# A nanobody interface with an L7Ae family protein, one replacement at a time

The target is a ribosomal L7Ae/L30e/S12e/Gadd45 family protein from Alicyclobacillus sp. SO9. The site combines a helix near its C-terminus with a neighboring loop, and the binder is a nanobody (VHH).

Target sequence: MIGLARKAGKVSVGSTASFAAVTNRSANAGLLAVDAGGNTSKKFRDKCAFYNIPLLEVFSKEELGRACGRNEATLVTVNDPGFAAKLIEYSGEN

Starting nanobody: QVQLVESGGGLVQAEGSLRLSCLVSGDIFINYLMGWYRQAPGKQREFVARILNDDYIEYADSVRGRFTISKDNSKKTLYLQMGSLQPEDTAVYYCRLTYNRSYWGQGTQVTVSS

Structure prediction before any mutation:
């Protein structure tokens, strides 16, 4: 598991912060909890697609929360290109 | 279904140039991590270049300065512009897309003659 909390200045956690990071183009990857609500999930997917931001749907709310030092998190963005690339490589390992 | 199809390989003289293309088909966006790998006969597959976006591009030391990776999200295509080609660049070149798993193309042959 990549320690998202260690990059605190490089992530946005929560719906408001994550949508802002996508629309202001600071986000280099989005993370959407696999158990997120349907309306929120659709909106976030659409925004990431529009802004050409890669979106990972591989972690639960509990897993994302733990990575960010919280009980749970539904939306997270990674705002550093190197960290985003490493996370994507890690999630795509065979 | 996601498929990656490489093209643009062929026979070229040393110091020549080639441009490889990798077309991604299927219901997937290519704004994820993409890259090129190559395998020469009798050798293990090796990394050549990878790209996430304009702010993250990485090259193997052996090709830095000679090869340029890019992608066009609207055409769902990854490119590798290869310049100053040498016989040691002879290999099958593979396209890779990493999302929640890795997808690989079938490869395209590049042969550089002296």
């Amino acid at each position: 598991m990549i320690g998202l909390a260690r990059k605190a200045g490089k992530v946005s956690v929560g719906s408001t912060a994550s949508f802002a990071a996508v629309t202001n183009r600071s986000a280099n990857a989005g993370l959407l909890a696999v158990d997120a609500g349907g309306n929120t999930s659709k909106k976030f997917r659409d925004k990431c697609a529009f802004y050409n931001i890669p979106l990972l749907e591989v972690f639960s709310k509990e897993e994302l929360g733990r990575a960010c030092g919280r009980n749970e998190a539904t939306l997270v963005t990674v705002n550093d290109p190197g960290f985003a690339a490493k996370l994507i490589e890690y999630s795509g390992e065979n | 279904q996601v498929q990656l199809v490489e093209s643009g390989g062929g026979l070229v003289q040393a110091e020549g140039s080639l441009r490889l293309s990798c077309l991604v088909s299927g219901d997937i966006f290519i704004n994820y991590l993409m890259g090129w790998y190559r395998q020469a006969p009798g050798k293990q597959r090796e990394f050549v270049a990878r790209i996430l976006n304009d702010d993250y591009i990485e090259y193997a030391d052996s090709v830095r300065g000679r090869f340029t990776i890019s992608k066009d999200n609207s055409k769902k295509t990854l490119y590798l512009q290869m310049g100053s080609l040498q016989p040691e660049d002879t290999a099958v070149y593979y396209c890779r897309l990493t999302y929640n798993r890795s997808y690989w193309g079938q490869g395209t042959q590049v042969t550089v003659s002296s």

Numbering runs sequentially along each chain and follows no antibody scheme. On the target, the helical part of the site runs from Pro81 to Gly92 and the loop from Asn52 to Val58. All structures and effects of sequence changes described here are computed, with nothing measured. Each round makes one replacement in the template, meaning the best design so far, and is judged against it.

## CDR1 and CDR2 along the target helix

Round 1 puts serine in place of Leu52 in the binder's CDR2, and predicted binding is greatly reduced. The leucine rests against Ala84 and Ala85 of the target helix, whereas the serine variant cannot be placed reliably on the target. Alanines leave a low, nonpolar patch on a helix, and a small polar side chain probably cannot cover it.

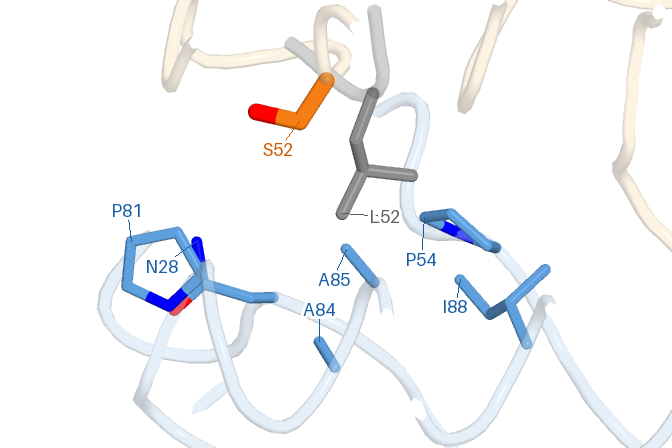
Serine in place of binder Leu52, with the old side chain gray, the new one orange, and target residues including Ala84, Ala85 and Ile88 blue. Throughout, dashed lines are the polar contacts of just the one model drawn; the text follows the consensus of the predictions, so the two can differ.

In round 2, isoleucine in place of Leu33 in CDR1 is predicted to be severely damaging. Leu33 lies against target Glu89, and with isoleucine no dependable binding arrangement emerges. The two side chains are equal in size, but isoleucine branches right next to the backbone, so shape may matter here as much as hydrophobicity.

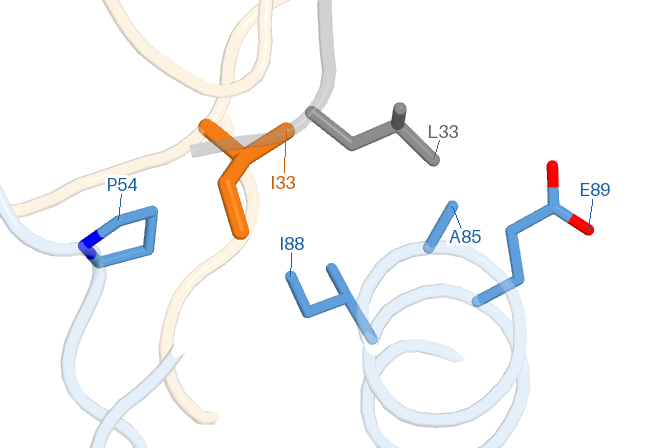
Isoleucine in place of binder Leu33, shown with target Pro54, Ala85, Ile88 and Glu89.

Arginine in place of Leu33, in round 3, is computed to be highly unfavorable. A positive charge could in principle pair with target Glu89, which the leucine touches, but the modelled complex is too uncertain to show any such pair. Together with the isoleucine result, this suggests a space that suits leucine's particular outline.

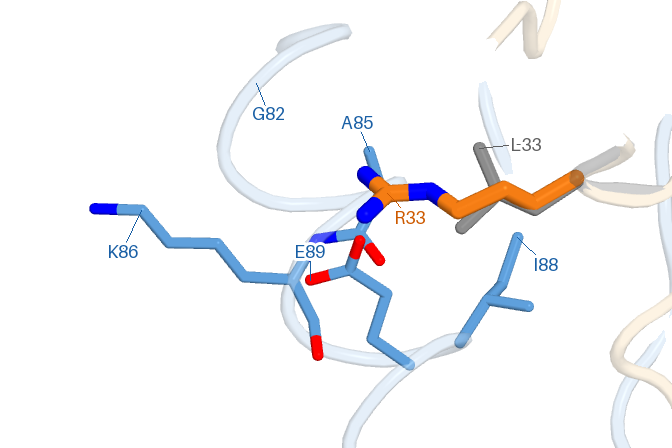
Arginine in place of binder Leu33, overlaid on the template's pose near target Ala85, Lys86 and Glu89.

Round 4 tries proline in place of Arg50 in CDR2, which is predicted to be very damaging. Arg50 forms a salt bridge with target Glu89, while the variant has no well-defined position on the target. Proline cannot supply the charge, and its ring may also distort the local backbone.

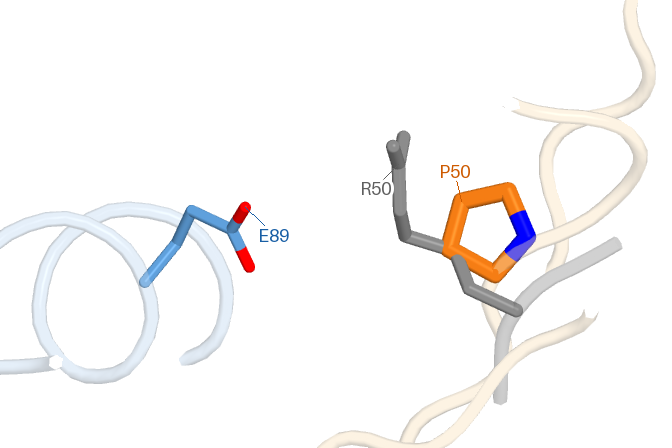
Proline in place of binder Arg50, shown with target Glu89.

With isoleucine in place of Leu52 in round 5, predicted binding is sharply reduced. The leucine's packing against target Ala84 and Ala85 gives way to an uncertain complex. Since size and nonpolar character are both preserved, the likely problem is the shifted branch point.

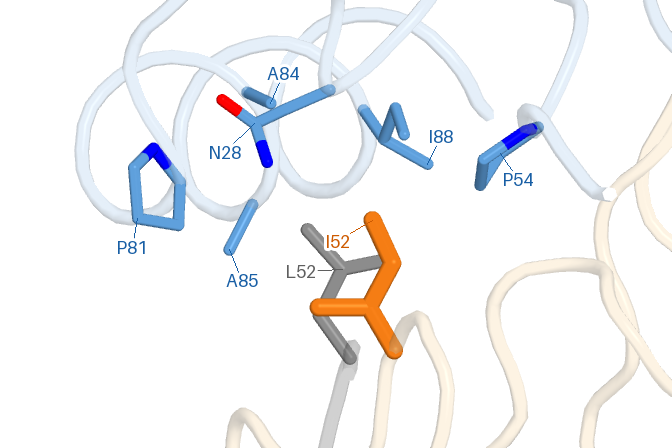
Isoleucine in place of binder Leu52, with target Pro81, Ala84, Ala85 and Ile88 among the residues drawn.

Round 6, glutamate in place of Leu52, is computed to be strongly unfavorable. No trustworthy contacts can be read from the variant. The target alanines that leucine covers offer nothing to compensate a buried carboxylate, which may explain the result.

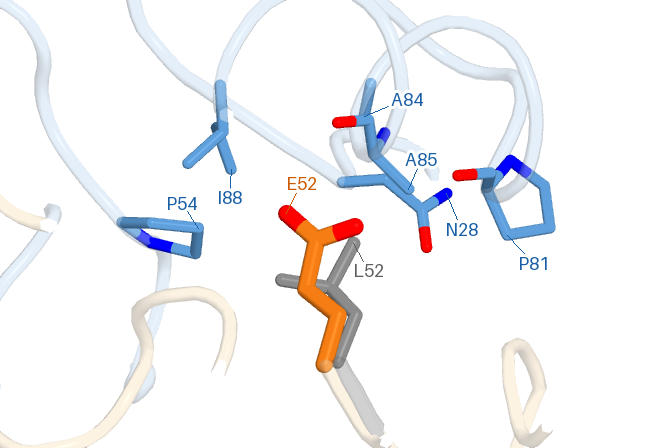
Glutamate in place of binder Leu52, overlaid on the template's pose beside target Ala84, Ala85 and Ile88.

Tyrosine in place of Leu52 follows in round 7 and is predicted to be highly damaging. The binder's placement again becomes unreliable, perhaps because the ring is too bulky for the space over target Ala84 and Ala85. Smaller, differently branched, charged and larger side chains have all fared badly here, which points to a close fit for leucine.

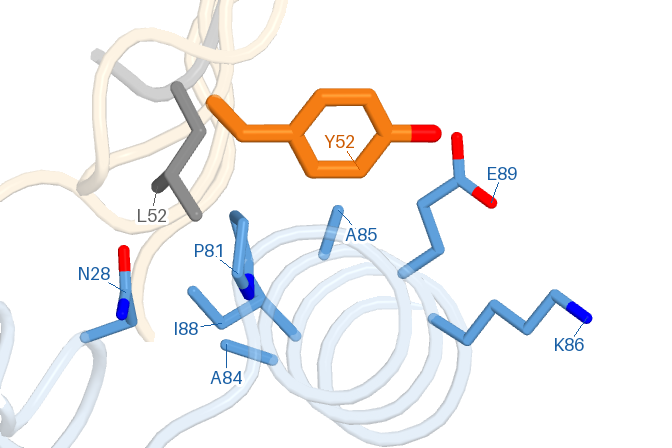
Tyrosine in place of binder Leu52, overlaid on the template's pose with target Ala84, Ala85, Ile88 and Glu89.

## Toward the two ends of the helix

Round 8 puts phenylalanine in place of Thr98 in CDR3, and predicted binding is reduced. The threonine sits against target Ile88 and Gly92, but the variant settles into no convincing arrangement. Glycine lets a partner come very close to a helix, so there may be little room for an aromatic ring.

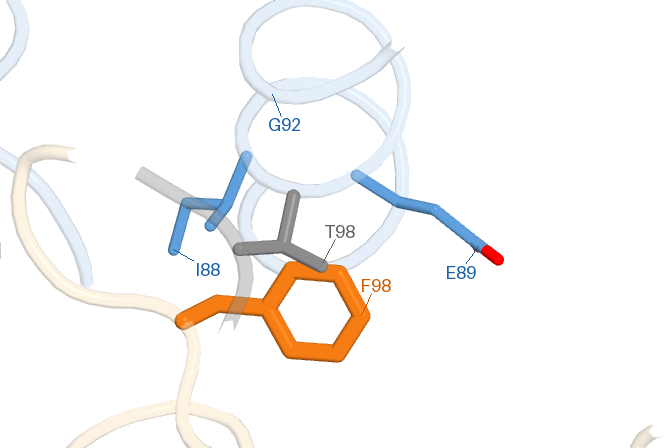
Phenylalanine in place of binder Thr98, shown with target Ile88, Glu89 and Gly92.

In round 9, isoleucine in place of Arg50 is computed to be unfavorable. Isoleucine cannot make the salt bridge to target Glu89, and the binding geometry becomes uncertain. Both replacements at this position remove the charge, which is the likely shared cost. The larger penalty for proline may reflect added backbone strain.

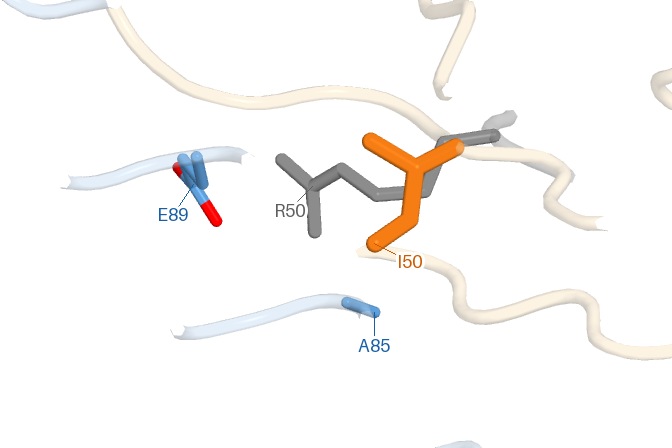
Isoleucine in place of binder Arg50, shown with target Ala85 and Glu89.

Glycine in place of Asp55 in CDR2, the replacement in round 10, is predicted to be severely damaging. The aspartate leans on target Pro81 at the start of the helix, and the variant cannot be positioned with confidence. That contact alone hardly explains so large an effect, though glycine may also loosen the CDR2 turn.

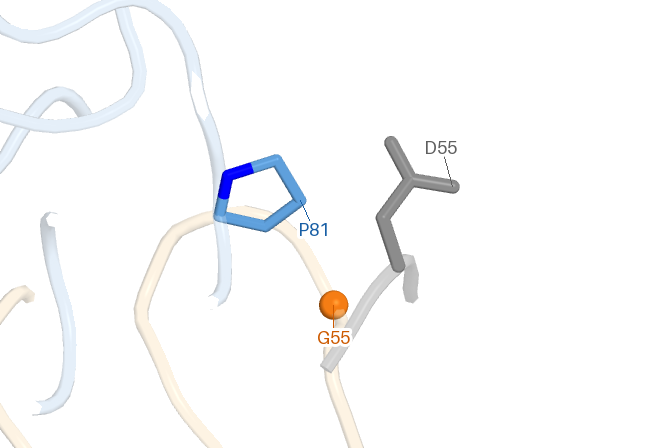
Glycine in place of binder Asp55, overlaid on the template's pose next to target Pro81.

Round 11 tries serine in place of Thr98, and the computed effect is unfavorable. Where threonine meets target Ile88 and Gly92, the serine variant gives no dependable contacts. Serine keeps the hydroxyl but lacks the methyl group, so this result and the phenylalanine one suggest that the position needs a little nonpolar bulk and no more. The template is still the starting design.

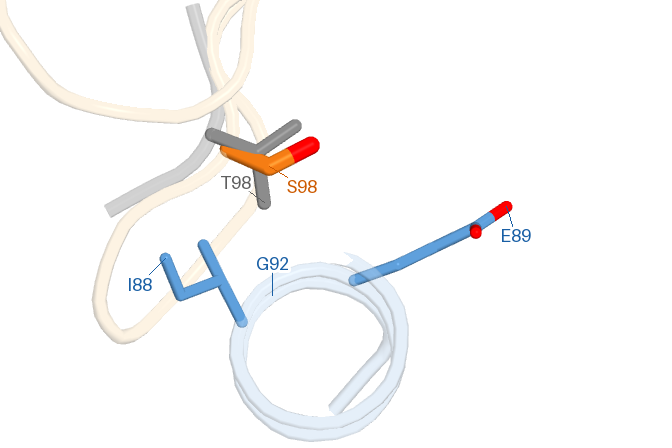
Serine in place of binder Thr98, shown with target Ile88, Glu89 and Gly92.

## Around the target loop and the rim of the interface

In round 12, leucine in place of Phe29 in CDR1 is predicted to be advantageous. Leucine touches target Ala49, just as phenylalanine does. Elsewhere, backbone hydrogen bonds are lost between binder Tyr99 and target Ser91 and between binder Ser102 and target Gly92. These contacts do not explain the gain, although a smaller side chain might let CDR1 settle differently. Leu29 joins the template.

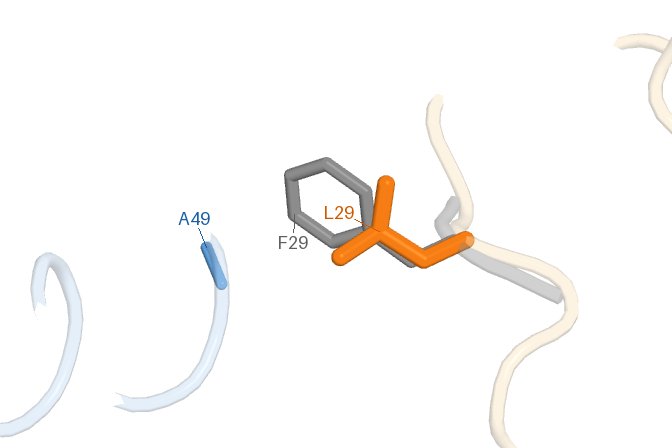
Leucine in place of binder Phe29, shown with target Ala49.

Round 13 puts leucine in place of Tyr99 in CDR3, and predicted binding is improved. The tyrosine only grazes target Leu55, Leu56, Ile88, Ser91 and Gly92, whereas leucine packs against target Pro54, Leu56 and Ile88. A compact aliphatic side chain seems better suited to this nonpolar seam between loop and helix.

The surrounding contacts shift as well. Binder Ile30 now meets target Asn52, binder Leu52 reaches target Ile88, and binder Asn100 hydrogen-bonds to the backbone of target Leu55. In exchange, binder Tyr32 gives up its own bond to that backbone and its contact with target Pro54, and binder Asn31 loses its bond to the backbone of target Ile53. Leu99 is carried forward with Leu29.

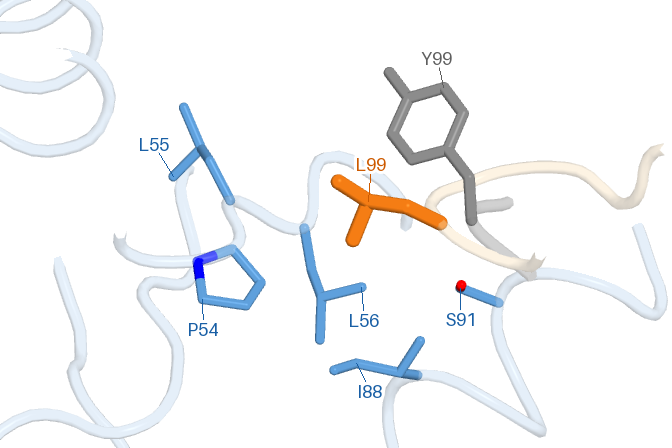
Leucine in place of binder Tyr99, shown with target Pro54, Leu55, Leu56, Ile88 and Ser91.

Glycine in place of Ile28 in CDR1 is computed to be favorable in round 14. Neither residue makes a lasting contact with the target. Binder Leu33 gains packing against target Ala85, while binder Leu99 loses its contact with target Leu56. The benefit is presumably indirect, perhaps because glycine allows backbone angles that isoleucine resists. The template now includes Gly28 as well.

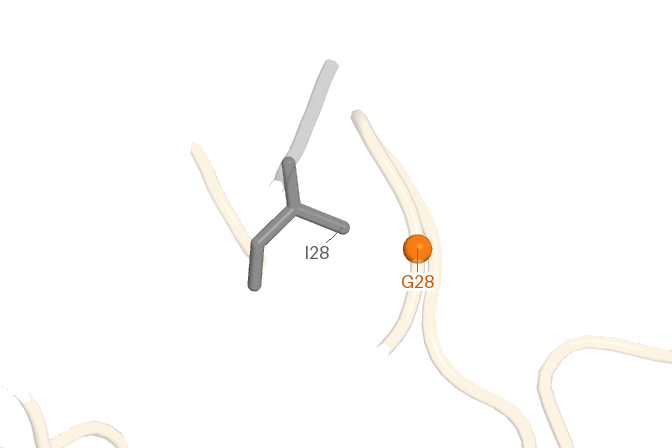
Glycine in place of binder Ile28, with the previous binder overlaid on the new pose and no target residue near enough to draw.

Round 15, valine in place of Asp54 in CDR2, is predicted to be tolerated, with binding essentially unchanged. Neither side chain engages the target consistently, which probably explains why trading a charge for a nonpolar group matters so little. The template keeps Asp54.

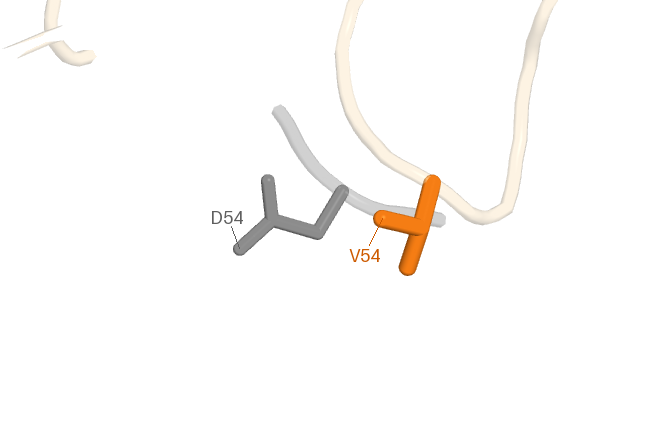
Valine in place of binder Asp54, with no target residue near enough to draw.

With leucine in place of Asn100 in CDR3, in round 16, predicted binding is greatly reduced. The asparagine hydrogen-bonds to the backbone of target Leu55 and Glu57, lies against target Leu56 and Val58, and bonds through its own backbone to target Ser91. Leucine preserves the packing and the Ser91 bond, but it has no side-chain amide to offer the loop's backbone.

Packing is also lost between binder Ile30 and target Asn52, binder Leu52 and target Ile88, and binder Leu99 and target Pro54. A hydrogen bond gained between binder Asn53 and target Asn28 does not make up the difference. The amide probably anchors CDR3 to the loop: even a stretch of hydrophobic residues can call for a polar partner when its backbone is exposed. Asn100 stays.

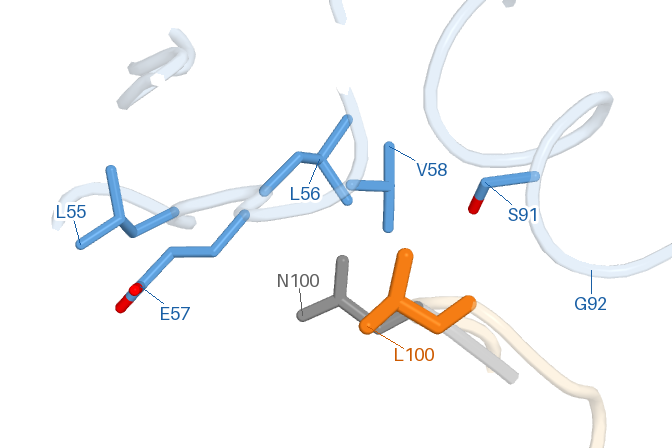
Leucine in place of binder Asn100, shown with target Leu55, Leu56, Glu57, Val58, Ser91 and Gly92.

## The whole interface

The best design overall has leucine in place of Phe29, leucine in place of Tyr99 and glycine in place of Ile28. Its predicted binding is greatly improved over the start, and its interface is modelled with confidence.

Final nanobody: QVQLVESGGGLVQAEGSLRLSCLVSGDGLINYLMGWYRQAPGKQREFVARILNDDYIEYADSVRGRFTISKDNSKKTLYLQMGSLQPEDTAVYYCRLTLNRSYWGQGTQVTVSS

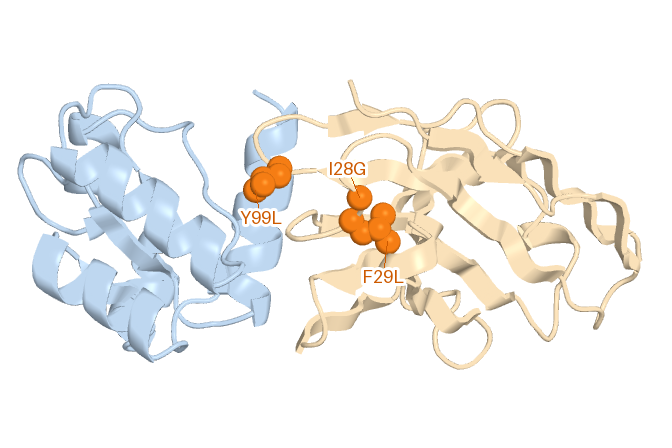
The final complex, with the target pale blue, the binder pale orange, and the side chains that differ from the start as orange spheres.

Along the target helix, the predictions favor closely fitted side chains and a charge pair. Binder Leu33 and Leu52 cover target Ala85 and Ile88, binder Thr98 adds modest bulk against Ile88, and binder Arg50 pairs with target Glu89. Binder Tyr56 covers target Pro81, Gly82 and Ala85, though no round tests it.

Toward the target loop, they favor leucine at binder position 99, bridging target Pro54 and Ile88, and asparagine at 100, bonding to the backbone of target Leu55 and Glu57. Binder Ile30 and Asn31, also untested, rest against target Asn52. At the edge of CDR1, the smaller Gly28 and Leu29 are preferred, for reasons the contacts leave open.

The predictions argue against reshaping binder Leu33 or Leu52, even to isoleucine, and against removing the charge at 50, enlarging or trimming Thr98, putting glycine at 55, or trading the amide at 100 for a hydrocarbon. What they favor is snug aliphatic packing on the helix, a positive partner for target Glu89, and a polar side chain that can hydrogen-bond to the loop's backbone.